# Reading antibody variants against a YlbF family regulator

The target is a YlbF family regulator, possibly a single domain of it: MNVYDEAHALARALKESPEYTTYLALKEKVSENDDLSASINDFQAKQFQLQAQQVLGGEMGSDMMEQIQNLYQILLKDPLAAQYLQAEFAFTRLVSDVYGILGEVIRLGPQE

The starting antibody Fv, numbered sequentially along each chain: VH: QVQLVESGAEVKKPGSSVKVSCKASGGFFIFFVISWVRQAPGRGLEWMGRFIVFSDTANYAQNFPGRVTITADKSTSTVYMELRSLTSDDTAVYYCARAFNYPILDVWGQGTMVTVSS VL: AIRMTQSPSTLSASVGDRVTITCRASQTVLFYLAWYQQKPGKAPKLLIYDAVFLDSGVPSRFSGSGSGTEFTLTISSLQPDDFATYYCQQGFDTSELTFGQGTRLEIK

Predicted structure:
């Protein structure tokens, strides 16, 4: 058993995981609807802007907050959009945690 | 599976300081954001502050003016919370928690009981 | 800081009951609201994030709803494992995370 065999086994496990398969299936369905895709992208861009303003010390106008709130409510009424948002969260967390397991072994540089 | 393991219980005198450790495993420590939350006996949860490992920065709750310092040691994947000028009102269980997507505390340590008594 | 107020403070219920816990914010938190479950002597456990989404492994009898300043946690059919204290937490103001005072759910 060697490192490359285990790396392929990990990739296979990720591809077979419910987080991956659910996310990809939902992403494909969302991509077939241009209006829905645009709405999700707009929502996520506005969330990023809100977070950046909170970290960097900007003011968020009441119109932007209302837009984020309204977009979220609209997306939640669409079962496909709601499922996509949840699946993206779950998949992103899984990927982050898996990379962290590798990071525990791979301690590059002079620090342990 | 991300895990957080905290240091053991402590008994302290008023006016002293306490430093609680939180060792992380099973994740990519450089991307961790660790919050500290305390709970006095029979009371609710109180956020104390957080440490963002990537940027090596901390943010502190307003309720602890100048009394809290949160730091990290990347070589040991450990975050520390130091609370100074202890009084009996600081008797509580102190939790560390991993924040995912900033404010969502999805993984918690087991808690550290700190007792402040004369 | 954004004040979070839960009601009721204590709730008595029987296995099989439908229970609802409310959380009110002193100002809008949009949808950045989480729910936690805590059993005596244990750390809190994340149940719901972004007001409505269940964390992985959380039973489907739990649900969240609400936005802005008013939110609810519902347990559709109470199980023995659900007797615990529940906390809401706002994540809109990331500079000062705040929790509700808690709701203790007791067996009747």
């Amino acid at each position: 058993m060697n490192v490359y065999d285990e790396a392929h086994a990990l990739a296979r496990a990720l591809k077979e995981s419910p987080e991956y398969t659910t996310y990809l299936a939902l992403k494909e369905k969302v991509s077939e609807n241009d209006d829905l895709s645009a709405s999700i992208n707009d929502f996520q861009a506005k969330q990023f802007q809100l977070q950046a303003q909170q970290v960097l010390g900007g003011e968020m106008g009441s119109d932007m907050m209302e837009q984020i709130q309204n977009l979220y409510q609209i997306l939640l009424k669409d079962p496909l959009a709601a499922q996509y948002l949840q699946a993206e969260f779950a998949f992103t967390r899984l990927v982050s945690d898996v990379y962290g397991i590798l990071g525990e072994v791979i301690r590059l540089g002079p620090q342990e | 599976q991300v895990q957080l393991v905290e240091s053991g219980a402590e008994v302290k005198k008023p006016g002293s300081s306490v430093k609680v450790s939180c060792k992380a495993s099973g994740g990519f420590f450089i991307f961790f954001v660790i919050s500290w939350v305390r709970q006095a006996p029979g009371r609710g949860l109180e956020w104390m502050g957080r440490f963002i490992v990537f940027s090596d920065t901390a943010n502190y709750a307003q309720n602890f003016p100048g009394r809290v310092t949160i730091t990290a040691d990347k070589s040991t994947s450990t975050v520390y919370m130091e609370l100074r000028s202890l009084t009996s009102d600081d008797t509580a269980v102190y939790y560390c928690a991993r924040a995912f997507n900033y404010p969502i505390l999805d993984v918690w340590g087991q808690g550290t009981m700190v007792t402040v008594s004369s | 800081a954004i004040r979070m107020t839960q009601s009721p403070s204590t709730l008595s219920a029987s296995v099989g009951d439908r229970v609802t816990i409310t959380c009110r914010a002193s100002q809008t938190v949009l949808f950045y609201l989480a729910w936690y479950q805590q059993k005596p002597g244990k750390a809190p456990k994340l149940l719901i994030y972004d007001a409505v989404f269940l964390d992985s492994g959380v039973p489907s009898r739990f649900s969240g709803s609400g936005s802005g300043t008013e939110f609810t946690l519902t347990i559709s059919s109470l199980q023995p494992d659900d007797f615990a204290t529940y906390y809401c937490q706002q994540g809109f103001d990331t500079s000062e995370l705040t929790f509700g005072q808690g709701t203790r759910l007791e067996i009747k």

All structures and binding outcomes here are computed predictions, and none has been measured in an experiment.

## 1. What do two new aspartates, heavy N101D/light S56D, do?

They are predicted to be tolerated, with no gain, so the parent sequence stays. In CDR-H3, heavy Asn101 lies against target Phe89, whereas aspartate only grazes target Gln51. In CDR-L2, light position 56 trades a hydrogen bond to target Arg93 for a salt bridge, but brings its negative charge near target Glu19. Gains and losses may cancel.

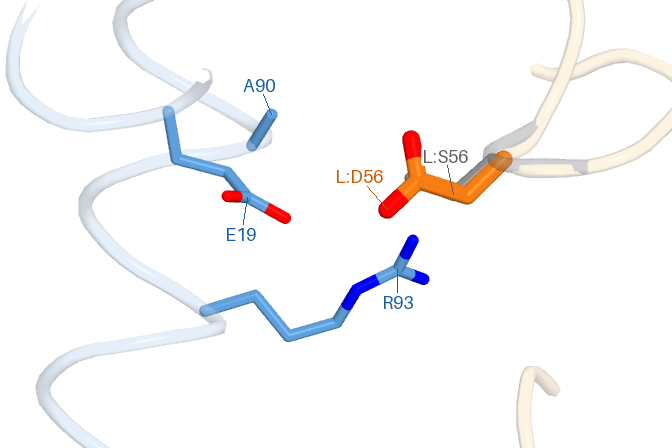
Light S56D near target Glu19, Ala90 and Arg93, with the old side chain gray, the new one orange and target residues blue. These views use one predicted model apiece and draw its polar contacts as dashes; only those that persist from model to model count as bonds in the text.

## 2. How does light G91T/D93I in CDR-L3 fare?

This variant ranks better and becomes the parent sequence. Neither original residue touches the target steadily, nor does light Thr91, and light Ile93 only brushes target Gln54 and Met60. Nearby, light Thr94 gains a backbone hydrogen bond with target Gln54, while heavy Tyr102 shifts from target Val55 to Gln51. The benefit may come indirectly, from a reshaped loop.

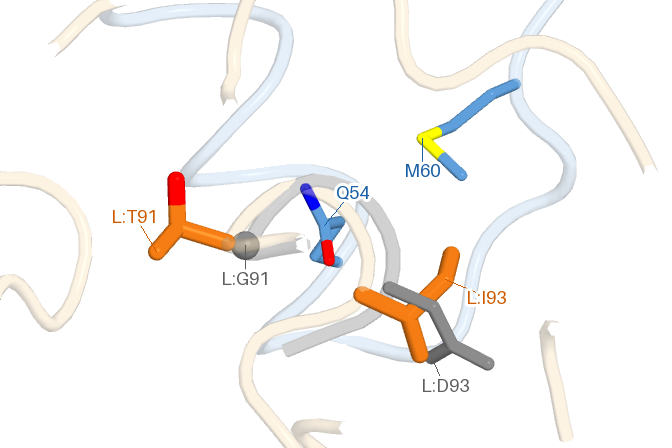
Light G91T/D93I with target Gln54 and Met60.

## 3. What follows from light F31R/F53Y?

The variant ranks far worse and is dropped. In the parent sequence, light Phe31 of CDR-L1 sits against target Phe43, Ile68 and Tyr72, and light Phe53 of CDR-L2 against target Tyr72, Leu76, Ala82, Leu85 and Gln86. The variant has no reliably modelled pose, so its contacts are unknown. A charge or hydroxyl plausibly suits these largely hydrophobic patches poorly.

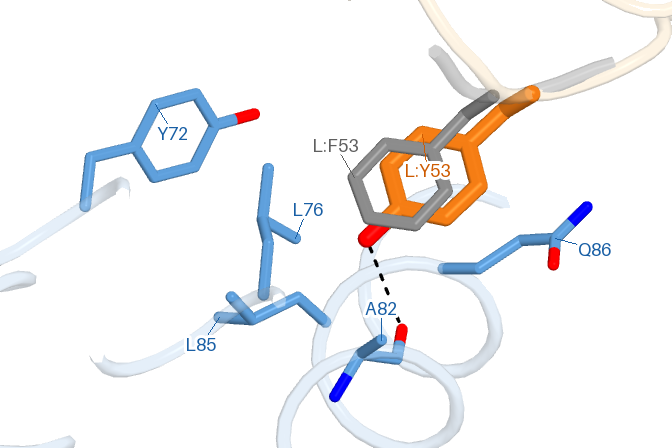
Light F53Y with target Tyr72, Leu76, Ala82, Leu85 and Gln86.

## 4. Where does heavy F28Y/V53P lead?

The pair is predicted to be advantageous and is carried forward. In CDR-H1, heavy Tyr28 keeps phenylalanine's packing on target Gly100 and Gly103, reaches Glu104 and adds a backbone-to-backbone hydrogen bond with Gly100. Glycines leave room for a ring to lie close. Heavy Phe31 settles onto target Tyr99 and Gly100, although heavy Gly26 loses its bond to target Glu104. Heavy position 53, in CDR-H2, makes no steady contact either way, but proline could contribute by stiffening its loop.

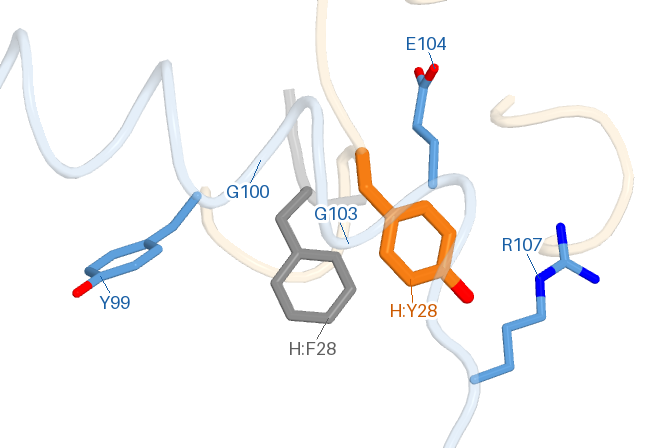
Heavy F28Y with target Tyr99, Gly100, Gly103, Glu104 and Arg107.

## 5. What is the effect of heavy F100W/light F53N?

Binding is predicted to be weaker, and the parent sequence stands. In CDR-H3, heavy Trp100 retains phenylalanine's contacts with target Phe89, Thr92 and Arg93 and extends to Ser96. Light Asn53 hydrogen-bonds to target Tyr72 and still meets Gln86, but gives up Leu76, Ala82 and Leu85. That lost hydrophobic cover is a likely cost, though heavy Phe31 also leaves the target.

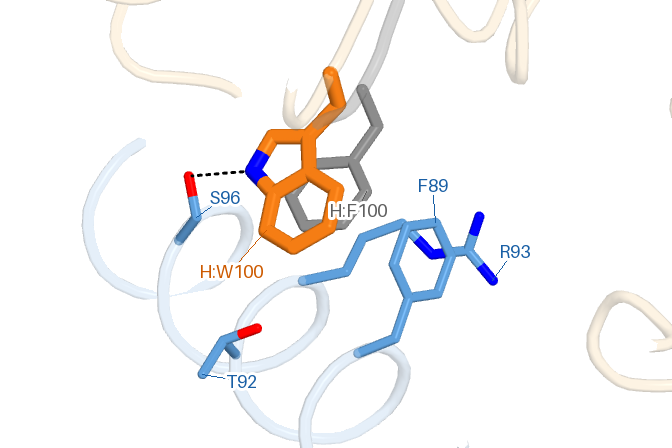
Heavy F100W with target Phe89, Thr92, Arg93 and Ser96.

## 6. How does heavy Y102I/light Y49F compare?

It ranks worse and is set aside. Heavy position 102, in CDR-H3, only skims target Gln51 as either residue, and light framework position 49 rests on target Phe89 with or without its hydroxyl. These contacts do not explain the decline.

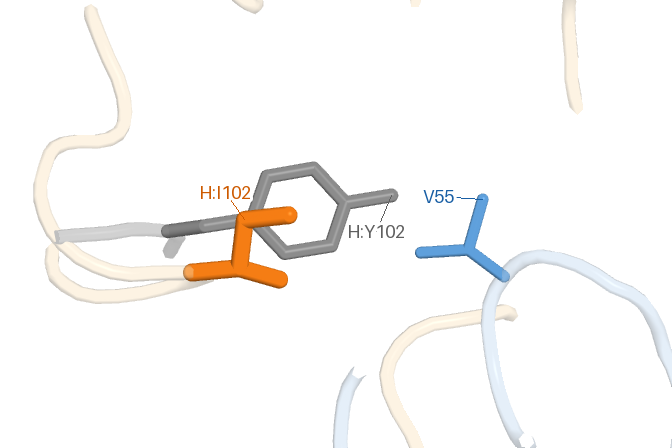
Heavy Y102I with target Val55.

## 7. What happens with light F31R/D55Y?

The pair is predicted to be severely damaging and is discarded. It removes the light Phe31 ring from target Phe43, Ile68 and Tyr72, along with the salt bridge from light Asp55, in CDR-L2, to target Arg93. Again no dependable pose emerges. Light F31R is shared with variant 3, which casts suspicion on arginine in this hydrophobic site without isolating it.

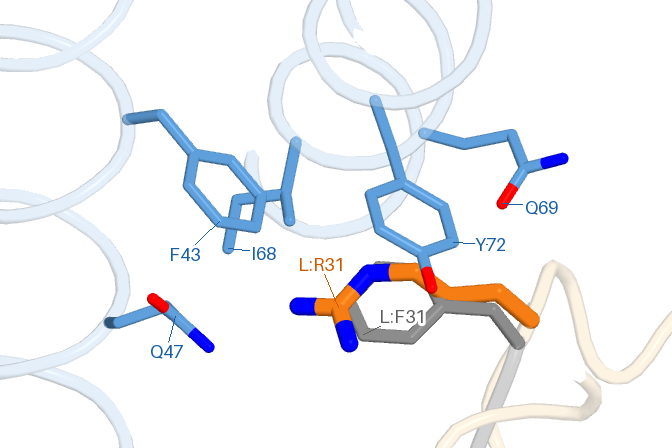
Light F31R with target Phe43, Gln47, Ile68, Gln69 and Tyr72.

## 8. And if the replacements are heavy R98H/light D55Y?

This variant ranks worse, leaving the parent sequence unchanged. Heavy Arg98, at the base of CDR-H3, forms a salt bridge with target Asp97, while histidine makes no lasting contact. Light Tyr55 swaps its salt bridge to target Arg93 for a hydrogen bond and leans on target Phe89, which heavy Phe100 leaves. Losing the charge pairs probably hurts. Since a pose survives with light D55Y here, light F31R looks more responsible for variant 7.

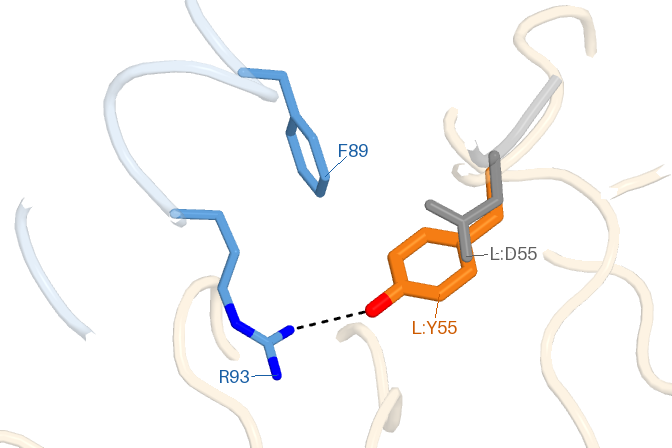
Light D55Y with target Phe89 and Arg93.

## 9. What comes of heavy F100M/light Y49L?

The variant is predicted to bind much more weakly and is not kept. Heavy Met100 touches target Ser96 instead of Phe89, Thr92 and Arg93. Light Leu49 still reaches target Phe89, but heavy Ile104 loses it, and heavy Phe31 loses its packing too. Aliphatic side chains may lack the flat faces that organize the contacts around target Phe89.

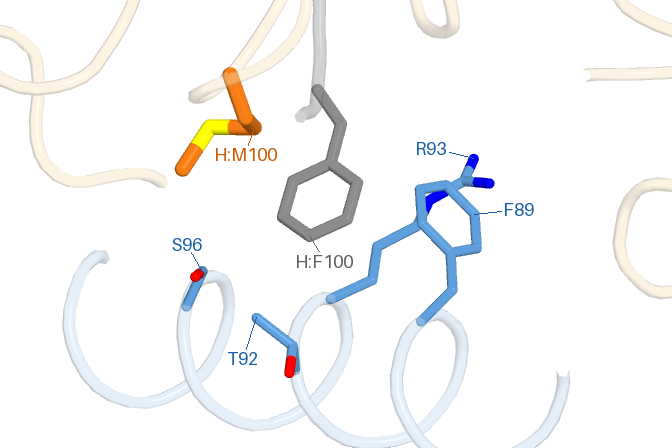
Heavy F100M with target Phe89, Thr92, Arg93 and Ser96.

## 10. How does heavy F100Y/light F92G turn out?

It ranks worse, so the parent sequence remains. Heavy Tyr100 stays on target Phe89 and Arg93 and adds hydrogen bonds to Thr92 and the nearby backbone. In CDR-L3, light Gly92 preserves the backbone hydrogen bond with target Gln54 but has no ring to cover Leu50 and Met65. The new polar contacts may not repay that missing packing.

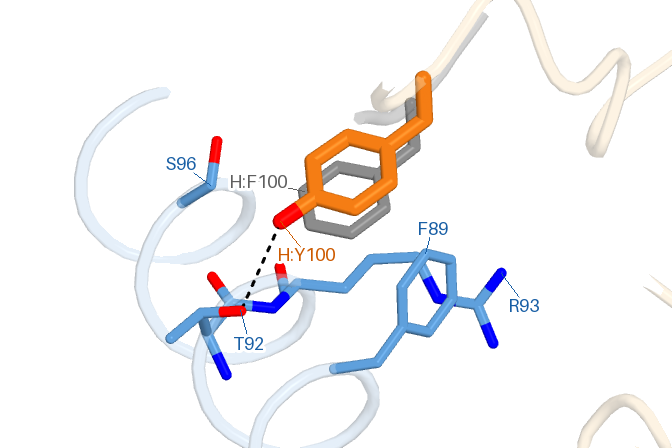
Heavy F100Y with target Phe89, Thr92, Arg93 and Ser96.

## 11. What about heavy F31Y/light F31H?

Both together are predicted to be tolerated, ranking about level, and neither is adopted. Heavy Tyr31, in CDR-H1, lies on target Tyr99 and Gly100 as phenylalanine does. Light His31 keeps target Phe43 and Tyr72, loses Ile68 and hydrogen-bonds to Gln47. Unlike arginine, histidine offers a compact, mostly uncharged ring, which may be what this site needs.

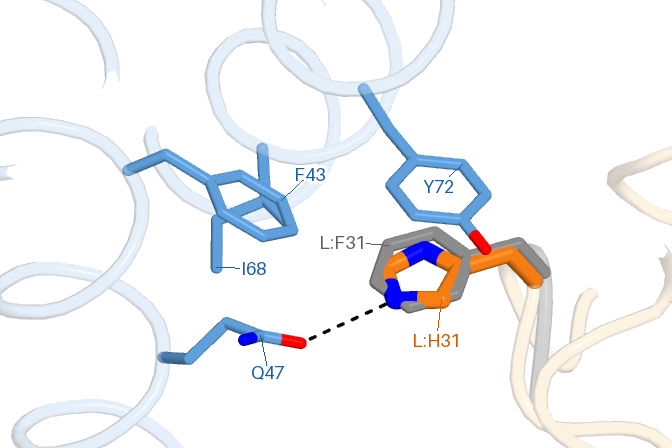
Light F31H with target Phe43, Gln47, Ile68 and Tyr72.

## 12. What does heavy F31K/Y102F bring?

This variant is predicted to bind more tightly and becomes the parent sequence. Heavy Lys31 gives up the ring's contacts with target Tyr99 and Gly100, so those appear dispensable. Heavy Phe102 nestles against target Leu50 and Gln51, where tyrosine and isoleucine merely graze Gln51. A ring without a hydroxyl may seat better there, although lysine's share of the gain cannot be separated.

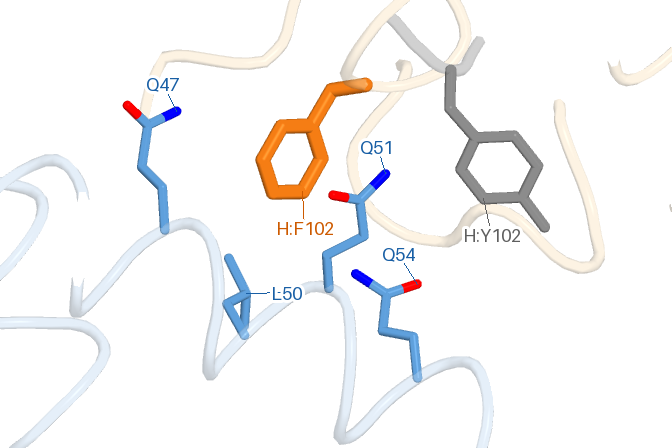
Heavy Y102F with target Gln47, Leu50, Gln51 and Gln54.

## 13. Where does heavy G26D/I104V land?

It ranks about the same and is not carried forward. In CDR-H1, heavy Gly26 scarcely meets target Ile101, and aspartate finds no steady partner. In CDR-H3, heavy Val104 maintains isoleucine's contact with target Phe89, suggesting that a smaller branched side chain suffices. Heavy Arg98 nears the like-charged target Arg93 and light Thr94 loses packing on target Gln54, with no evident net cost.

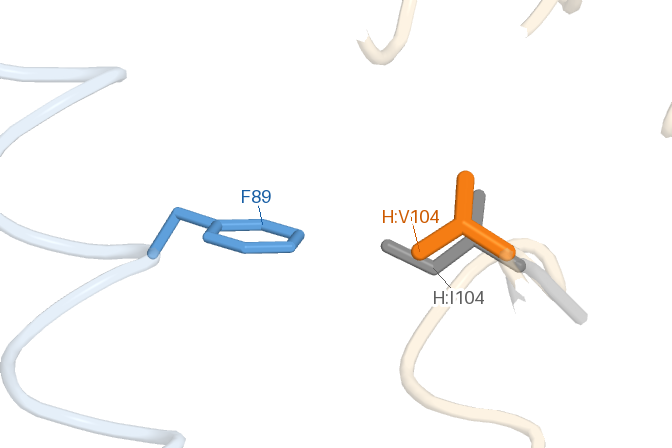
Heavy I104V with target Phe89.

## 14. What is the result of heavy G27S/F32V in CDR-H1?

The replacements are predicted to be neutral, and the parent sequence is retained. Heavy position 27 lightly touches target Gly100, Ile101 and Glu104 as either residue, while heavy position 32 has no steady contact before or after. Heavy Gly26 regains its backbone hydrogen bond with target Glu104, but this edge of the interface seems permissive.

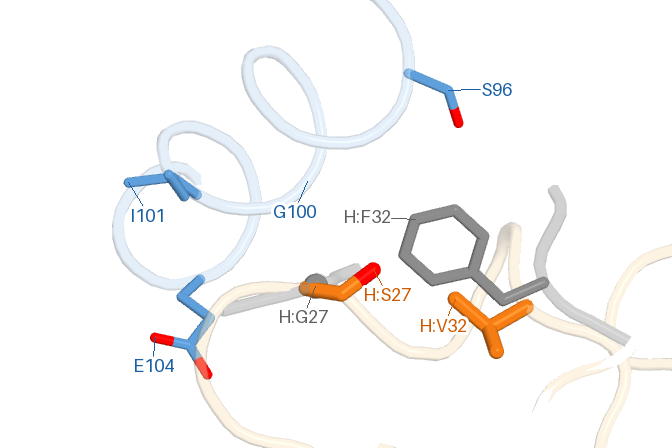
Heavy G27S/F32V with target Ser96, Gly100, Ile101 and Glu104.

## 15. How is heavy R98L/light F92Y ranked?

It ranks worse and is left behind. Heavy Leu98, like histidine earlier, forfeits the salt bridge to target Asp97, and heavy Phe100 again slips off target Phe89. Light Tyr92 keeps target Leu50 and the backbone bond with Gln54 but loses Met60 and Met65, perhaps because a hydroxyl suits the methionines poorly. Heavy Phe29 gains packing on target Asp97 and Gly100, evidently without compensating.

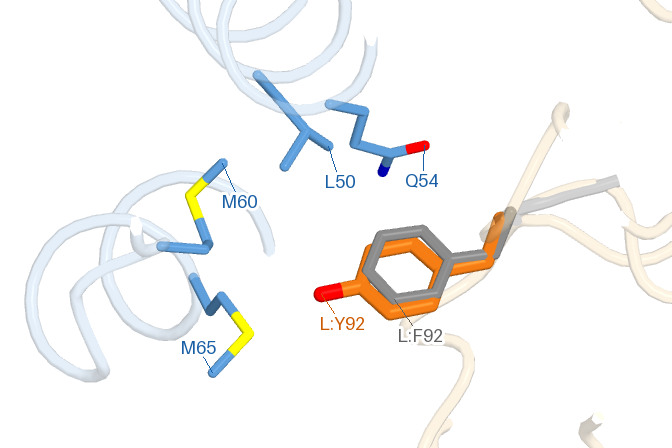
Light F92Y with target Leu50, Gln54, Met60 and Met65.

## 16. What do two new arginines, heavy Y28R/D106R, do?

They are predicted to be strongly damaging and are rejected. Heavy Arg28 lies against target Glu104, whereas tyrosine covers Gly100. In CDR-H3, heavy Asp106 forms a salt bridge with target Arg93; arginine instead presses one positive charge against another. Repulsion is a likely cause, and light Phe53 also loses target Ala82 and Leu85, suggesting a wider shift.

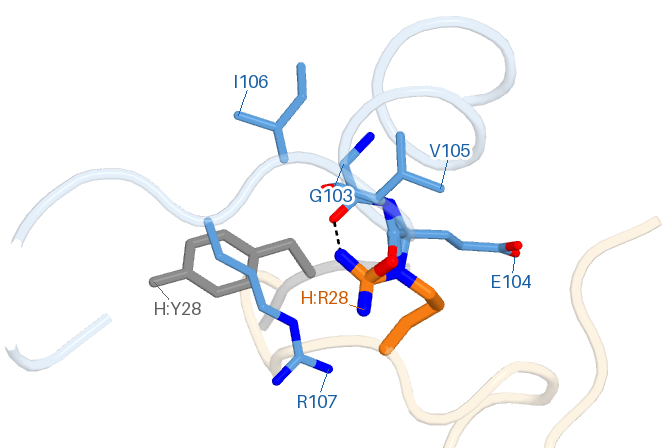
Heavy Y28R, with the old binder laid onto the new pose, beside target Gly103, Glu104, Val105, Ile106 and Arg107.

## 17. What does heavy F100T/light Y49M yield?

The variant ranks far worse and is not adopted. Heavy Thr100 keeps target Arg93 but loses Phe89, while light Met49 still touches Phe89. Farther away, light Phe92 leaves target Leu50 and heavy Lys74 loses its backbone bond with target Arg107. As in variant 9, removing both rings seems to unsettle the interface, though neither replacement is tested alone.

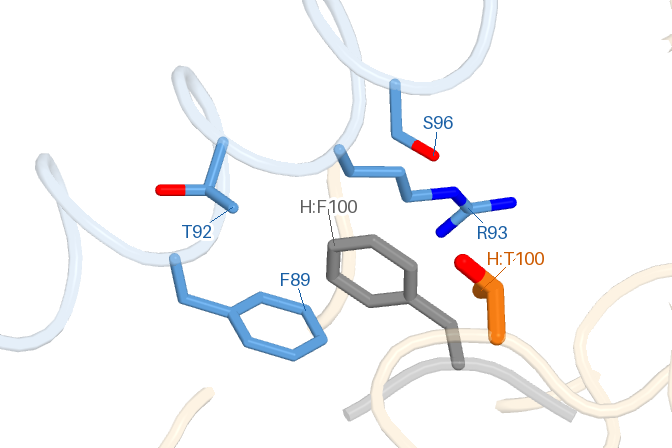
Heavy F100T with target Phe89, Thr92, Arg93 and Ser96.

## Which design leads, and what does this target want?

Variant 12 is the overall best. It carries heavy F28Y/F31K/V53P/Y102F and light G91T/D93I, has a confidently modelled interface and ranks far better than the start.

Its sequence is: VH: QVQLVESGAEVKKPGSSVKVSCKASGGYFIKFVISWVRQAPGRGLEWMGRFIPFSDTANYAQNFPGRVTITADKSTSTVYMELRSLTSDDTAVYYCARAFNFPILDVWGQGTMVTVSS VL: AIRMTQSPSTLSASVGDRVTITCRASQTVLFYLAWYQQKPGKAPKLLIYDAVFLDSGVPSRFSGSGSGTEFTLTISSLQPDDFATYYCQQTFITSELTFGQGTRLEIK

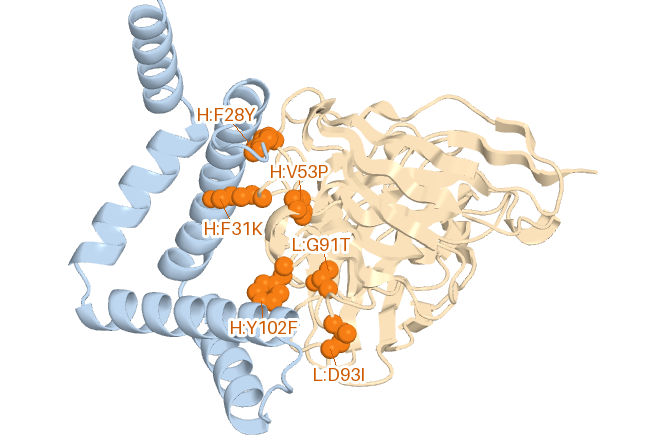
The final complex, with the target pale blue, the binder pale orange and side chains that differ from the start as orange spheres.

The predictions favor rings against the target's helices, with the caveat that every replacement is tried in a pair. Heavy Phe100 and light Tyr49 cover target Phe89, supported by isoleucine or valine at heavy 104. Light Phe53 covers the patch around target Leu76 and Leu85, and light position 31 takes phenylalanine or histidine against target Phe43 and Tyr72. Phenylalanines at light 92 and heavy 102 flank target Leu50, while heavy Tyr28 lies over target Gly100.

They also favor matched charges: heavy Arg98 for target Asp97, and heavy Asp106 and light Asp55 for target Arg93. Heavy positions 26, 27, 31 and 32 appear more flexible in what they accept. The changes to avoid, on these predictions, are arginine at light 31 or heavy 106, removing the rings at heavy 100 and light 49 together, and trading hydrophobic cover or salt bridges for extra hydrogen bonds.